Minibinder design against an HNH endonuclease

Target, an HNH endonuclease: MKMSKKRQEIWNKSGGKCWYCGCVLPEKGWHADHFEPVYRTTELVPVEQRKNPHMRKFRHDGGFEKPERDNQENLVPSCAPCNLFKATFPIEVFRKEIAQQIERARRSSVNFRTAERFGMIEVIDRPVLFWFEKQFQSKEVA

Starting binder: MTEEEFLAQLSPKEAAAVRFVLENLDPEDREGFSELIEEIPDEFKSVIHRLVNKGGYTEEKFYVHFINALGNR

Folding the sequences together gives this model.
């Protein structure tokens, strides 16, 4: 693996696990996620630089609403699905979104509801705990 | 899969939202977007569905979600 030193340091924070779901990270395709979101800012592309001058066009301007959060201490290793899902969410918003996934699946899928009725699915009703939180609880209990 | 194959699996509203994002991403983020299609298309479709079809949706908010998700690869 030819990671930069900074990227390797992020990976090592979890020993190669996703910070949130705990899955084993692939060597390629994992993300250095801002735990506290930085909120990348946008600007309108000037009219003279647009292919279609009648359509609004945006671009990332290189800035952040919270630039003080753009630092190595705020970067954690994440799998692509968690990174994509979380994006701009503060951690408690992300937790609430994850907590809704069973109900979203039940609402949107007859297959899920049928399997549940026939006892092929058991939903475990417990609080959402991220991998990084389980590390603290595991230490305290052990 | 290709971008067009991916877009064909979306609703018209969702496909329009994704086309807006694609038209506005810089080349590096466009590459990252394509990687998501290759690596996790089902999770990607699920995120698109939730963001596009919930109250408060705007094209700009949808775009901002992806520039943040793609920014630290």
């Amino acid at each position: 693996m030819k990671m930069s030193k900074k990227r390797q340091e992020i990976w090592n924070k979890s020993g190669g696990k996703c910070w949130y779901c705990g899955c084993v990270l692939p060597e390629k395709g994992w993300h250095a996620d801002h735990f506290e979101p930085v909120y990348r800012t946008t600007e309108l592309v000037p009219v003279e630089q647009r292919k279609n001058p009648h359509m609004r066009k945006f671009r990332h301007d290189g800035g952040f609403e919270k630039p003080e959060r753009d630092n190595q201490e705020n970067l954690v290793p994440s799998c692509a699905p968690c990174n994509l899902f979380k994006a701009t969410f503060p951690i408690e918003v992300f937790r609430k979104e994850i907590a809704q996934q069973i109900e979203r699946a039940r609402r949107s899928s007859v297959n899920f509801r049928t399997a549940e009725r026939f006892g092929m699915i058991e939903v475990i009703d417990r609080p959402v705990l991220f991998w990084f939180e389980k590390q603290f609880q595991s230490k305290e209990v052990a | 899969m290709t971008e067009e194959e991916f877009l064909a699996q979306l609703s018209p509203k969702e496909a329009a939202a994704v086309r807006f994002v694609l038209e506005n991403l810089d080349p590096e983020d466009r590459e990252g977007f394509s990687e998501l299609i290759e690596e996790i298309p089902d999770e990607f479709k699920s995120v698109i569905h939730r963001l596009v079809n919930k109250g408060g949706y705007t094209e700009e908010k949808f775009y901002v979600h992806f520039i943040n998700a793609l920014g630290n690869r």

All structures and outcomes here are computed predictions, untested by experiment.

1. The N24R variant's predicted affinity probably stays level with that of the starting design, the incumbent. In the binder's helix 2, Asn24 lies against target Lys57 and Phe58 and hydrogen-bonds to the Phe58 backbone. Arginine keeps the bond but gives up the packing and puts a positive charge near Lys57. The backbone bond may be what matters most here. Asn24 stays.

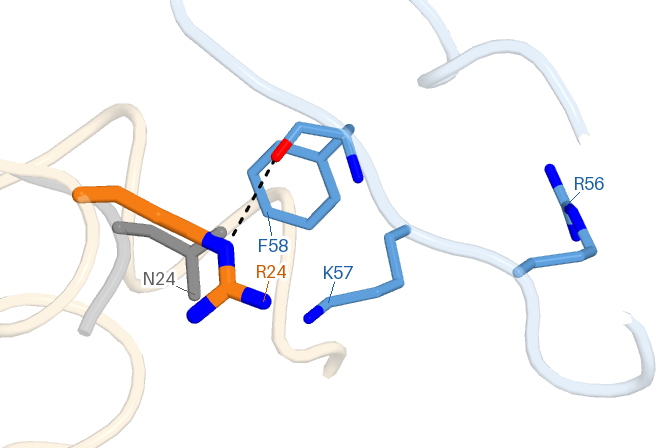
N24R beside target Arg56, Lys57 and Phe58, with the old side chain gray, the new one orange and target residues blue. Only one of the repeated predictions is pictured each time, with dashes for its possible hydrogen bonds; a bond that most other predictions lack is treated as absent in the text.

2. With L36W, N53S and I67M, the binder's modelled hold on the target tightens. Trp36 in helix 3 meets target Leu84 as leucine did, with a broader nonpolar face. Position 53 has no lasting contact before or after. In helix 5, flexible Met67 keeps isoleucine's contacts with target Arg40 and His60 and also reaches Thr42. Fuller packing may explain the gain, though no single mutation can be credited. This variant becomes the incumbent.

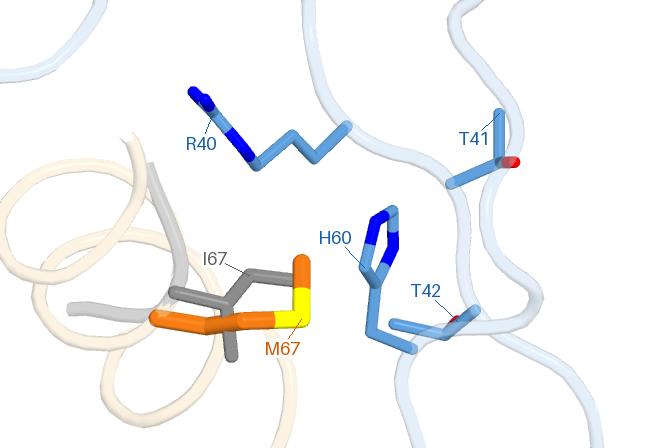
I67M with target Arg40, Thr41, Thr42 and His60.

3. Checked in silico, L25Y, K54Q and Y63T together look like a major downgrade. The binder's loop residues Leu25 and Lys54 only graze the target, at Arg56 and at Phe89 and Glu97 respectively, while Tyr63 in helix 5 rests on target Thr42 and Phe58. The variant cannot be placed reliably, so its contacts are unknown. Losing the ring at 63 or crowding the loop at 25 could be responsible.

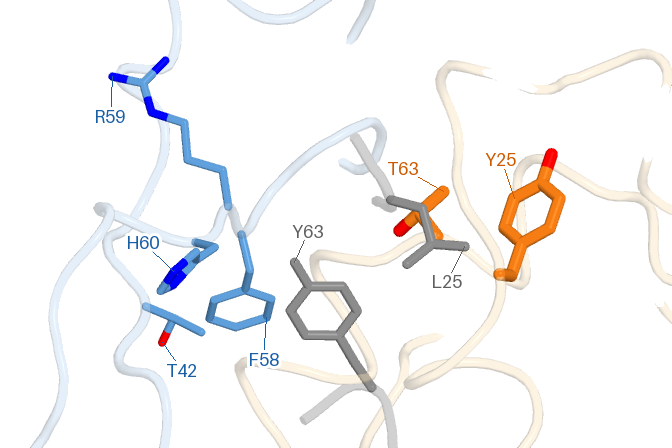
Y63T and L25Y, overlaid on the earlier design's pose, with target Thr42, Phe58, Arg59 and His60.

4. Introduced into the incumbent, D26W produces a predicted loss in binding. The binder's loop residue Asp26 forms a salt bridge with target Arg56, whereas tryptophan leans on target Arg59. The backbone hydrogen bond from binder Arg73 to target Arg7 also goes. An acid seems to suit this basic stretch better than a large ring.

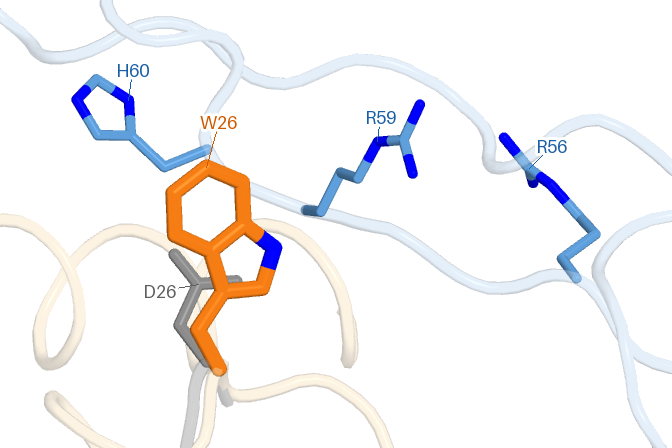
D26W with target Arg56, Arg59 and His60.

5. The combination of I40E, R50L and R73Y is likely a large setback. Binder Ile40, in a loop, covers target Ala80 and Pro81, but glutamate reaches only Pro81 and brings charge to a nonpolar patch. In helix 4, Leu50 stays on target Phe85 without arginine's salt bridge to Glu97 or its like-charge approach to Arg104. Terminal Tyr73 trades a backbone hydrogen bond to target Arg7 for packing. Any of these could contribute.

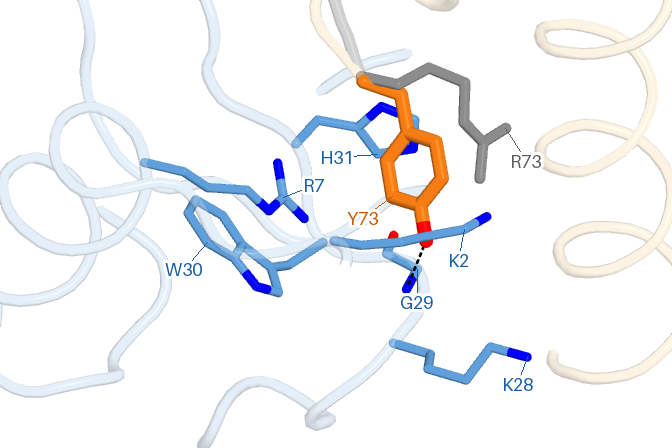
R73Y with target residues including Arg7, Trp30 and His31.

6. The E43L, R50M and A69Q variant's predicted affinity probably sinks far below the incumbent's. In helix 4, Leu43 sits on target Pro81 as glutamate did, and Met50 loses the Glu97 salt bridge while spreading over target Phe85, Phe89, Glu97 and Arg104. In helix 5, Ala69 touches target Ala87 and bonds to Asn83 through its backbone. Glutamine adds side-chain hydrogen bonds to Asp33 and Asn83. These richer contacts do not explain the loss.

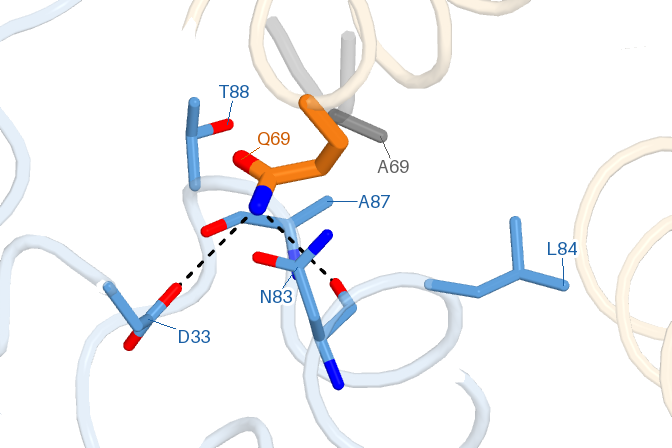
A69Q with target Asp33, Asn83, Leu84, Ala87 and Thr88.

7. With L25W, the predicted hold loosens sharply, and no dependable pose emerges. Binder Leu25 only brushes target Arg56, so there is little direct contact to lose. A bulky ring may instead disturb the loop after helix 2 or the binder's own packing, which would also fit Tyr25 in variant 3.

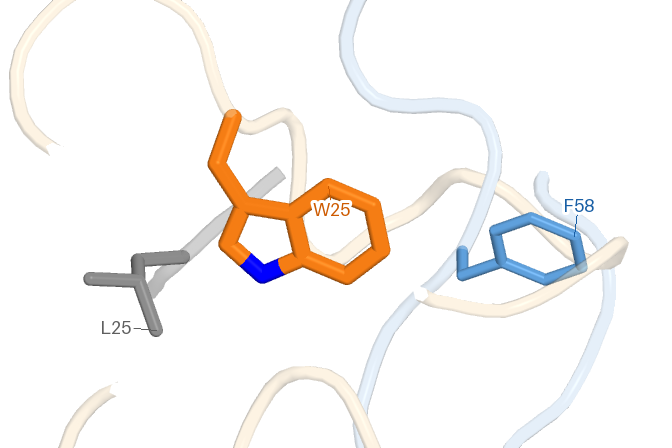
L25W, overlaid on the earlier design's pose, near target Phe58.

8. In silico, D26N, F44Y and H65F look like a steep downgrade. Neutral Asn26 loses the salt bridge to target Arg56 and finds no other steady partner. Tyr44 in helix 4 meets target Leu84 as phenylalanine did, but brings a hydroxyl to a nonpolar contact. Phe65 in helix 5 lies against target Leu84 and Ala87 yet cannot make histidine's hydrogen bond to the Leu84 backbone. The lost polar contacts are plausible causes.

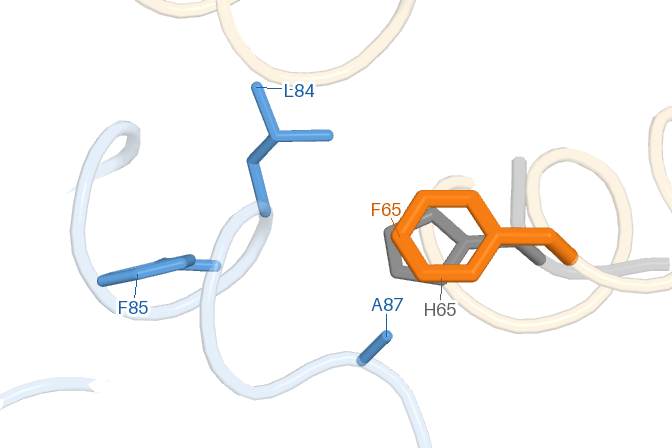
H65F with target Leu84, Phe85 and Ala87.

9. Placed in the incumbent, A69K produces a large loss in computed binding. Lysine gains a salt bridge to target Asp33 and a hydrogen bond to the Ala87 backbone, but comes near the positive Lys86 and drops alanine's backbone bond to Asn83. Binder Tyr63 also leaves target Thr42. Taken with Gln69 in variant 6, this suggests a site that prefers a small residue even when a longer one finds partners.

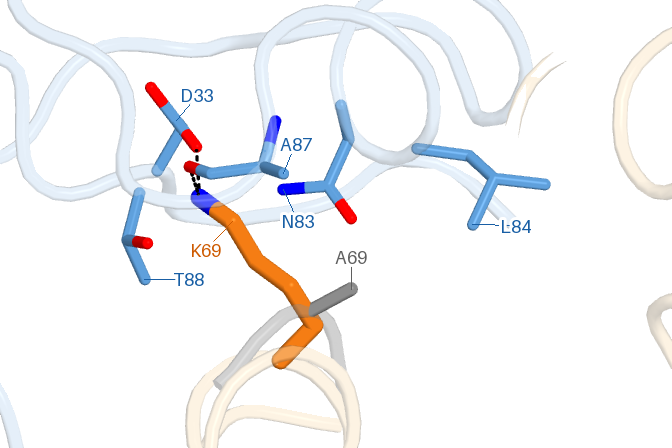
A69K with target Asp33, Asn83, Leu84, Ala87 and Thr88.

10. V64K is likely an improvement in predicted binding. Valine and lysine alike only skim target Thr42 from helix 5. Elsewhere, binder Arg50 gains packing on target Arg104 and binder Tyr63 comes off Thr42. The contacts offer no clear explanation, although lysine generally favors helices more than valine does. This variant becomes the incumbent.

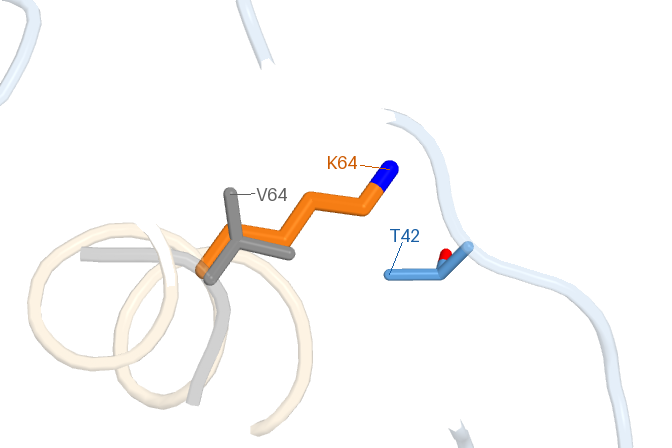
V64K near target Thr42.

11. The F66P variant's computed affinity probably falls well below the incumbent's. Binder Phe66 is part of the nonpolar cluster around target Leu84, and proline makes no sustained contact there. Proline also lacks the amide hydrogen that helices rely on, so it may distort helix 5 as well.

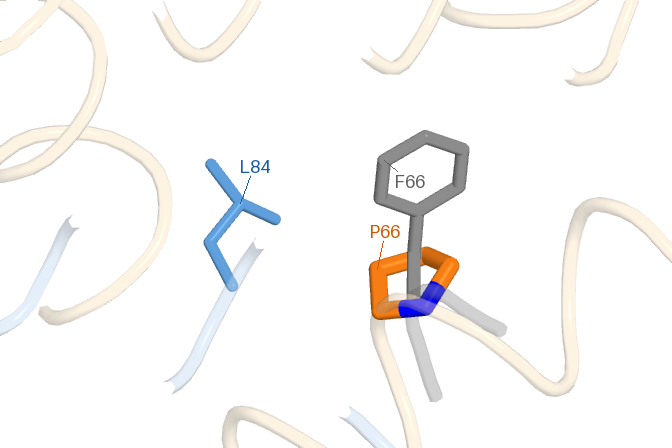
F66P beside target Leu84.

12. With N24F, E43K and Y63I, the modelled hold loosens greatly. Phe24 cannot supply asparagine's side-chain hydrogen bond to the backbone of target Phe58, Lys43 reverses the charge beside target Pro81, and Ile63 removes a ring that rested on Phe58. No trustworthy pose results, so the new contacts and each mutation's share are unknown.

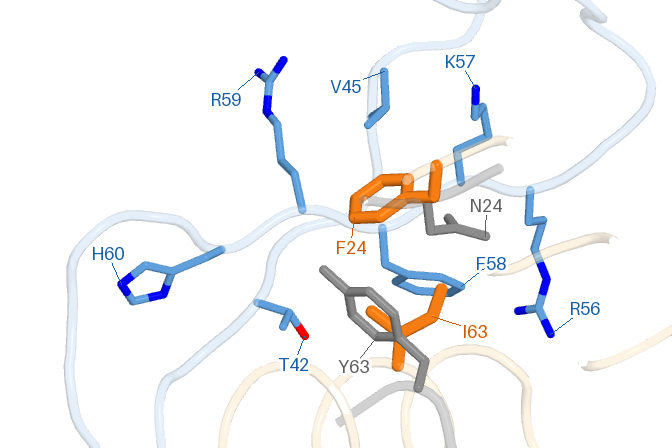
N24F and Y63I with target residues including Thr42, Lys57, Phe58 and His60.

13. Checked computationally, E43Q, Y63R and G71F look like a severe downgrade. Gln43 only grazes target Pro81 and Leu84, and Arg63 takes tyrosine's place on target Phe58. In helix 5, Phe71 lies on target Arg40 and His60 but lacks glycine's backbone hydrogen bond to Arg40. The binder shifts, and its Glu23, Asn24 and Glu60 lose interactions with target Lys57 and Phe58. Bulk at 71 may be prying it out of position.

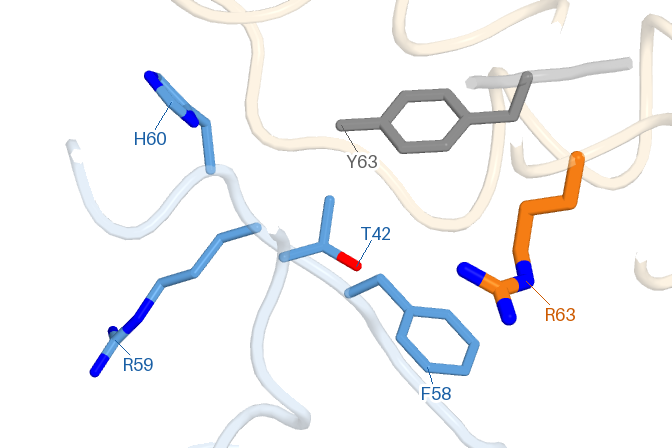
Y63R with target Thr42, Phe58, Arg59 and His60.

14. Added to the incumbent, F20H, D26L and E60Q produce a heavy predicted loss in binding. In helix 2, His20 keeps phenylalanine's contact with target Phe58, bonds to its backbone and reaches Lys57. Asp26 by now only brushes target Arg59, and leucine has no steady contact. Gln60 in helix 5 stays on Phe58 and adds a hydrogen bond to target Thr42. The new bonds may not repay a more polar ring at 20 and the removal of acids near a basic loop.

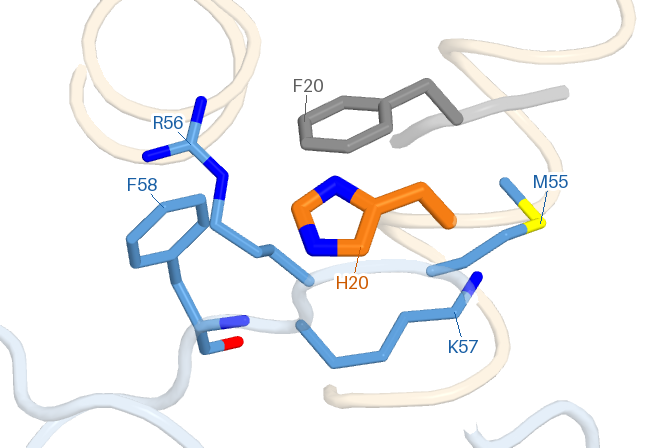
F20H with target Met55, Arg56, Lys57 and Phe58.

15. The set K54Y, A69F and G71W is likely a major setback. Tyr54 swaps lysine's salt bridge with target Glu97 for contact with Phe89. Phe69 presses on target His31, Ala80, Asn83 and Leu84, and Trp71 on Arg40 and His60, but their predecessors' backbone hydrogen bonds to Asn83 and Arg40 disappear. So do the bonds from binder Glu23 and Asn24 to target Lys57 and Phe58. As in variants 9 and 13, enlarging these small residues appears to unseat backbone bonds.

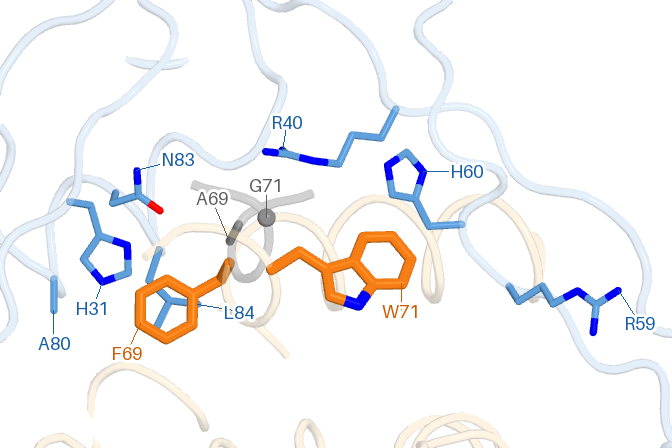
A69F and G71W with target residues including His31, Arg40, His60, Asn83 and Leu84.

16. The R50I variant's predicted affinity probably rises above the incumbent's. Binder Arg50 now lies on target Phe85 and Arg104, with the Glu97 salt bridge held by binder Lys54. Isoleucine keeps the packing and removes the like charge beside Arg104. Binder Val47 moves from target Leu84 to Phe85, Leu51 meets Phe89, and His65 bonds to the Phe85 backbone. Less repulsion and a closer fit may explain the gain. Leucine and methionine came with other mutations, while Arg50 still paired with Glu97, so those losses need not conflict. R50I is kept.

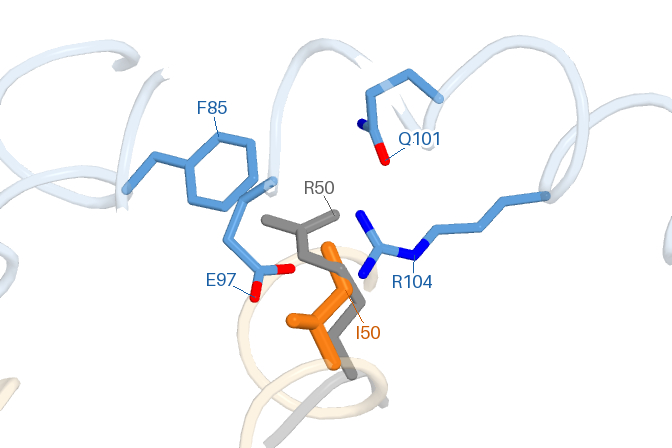
R50I with target Phe85, Glu97, Gln101 and Arg104.

Variant 16, carrying L36W, I50 in place of arginine, N53S, V64K and I67M, is the best overall, with a confidently modelled interface and far better predicted binding than the start.

Final binder: MTEEEFLAQLSPKEAAAVRFVLENLDPEDREGFSEWIEEIPDEFKSVIHILVSKGGYTEEKFYKHFMNALGNR

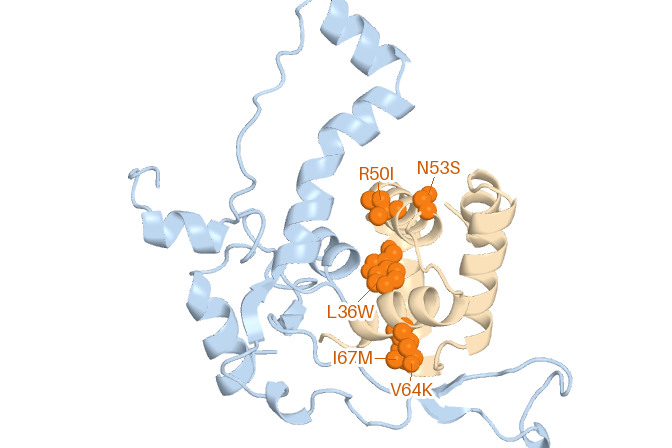
The final complex, with the target pale blue, the binder pale orange and side chains that differ from the start as orange spheres.

The predictions favor nonpolar cover for the target's Ala80, Pro81, Leu84, Phe85 and Phe89, supplied by binder Trp36, Ile40, Phe44, Val47, Ile50, Leu51 and Phe66. Around target Phe58, Thr42 and His60, they favor rings at binder positions 20 and 63 and methionine at 67, though these were changed only in combinations.

The favored polar contacts run from binder Glu23 and Asn24 to target Lys57 and Phe58, His65 to the Leu84 and Phe85 backbone, Asn68 to Arg40, Asn72 to Asp33, His34 and their neighbors, and Lys54 to Glu97. Aspartate is preferred at binder position 26 and lysine at 64, while 69 and 71 seem best kept small so their backbones can reach target Asn83 and Arg40.

The predictions argue against large rings at binder positions 25 and 26, proline at 66, long side chains at 69 and positive charge beside target Arg104. Extra contacts tend not to pay when they displace backbone hydrogen bonds.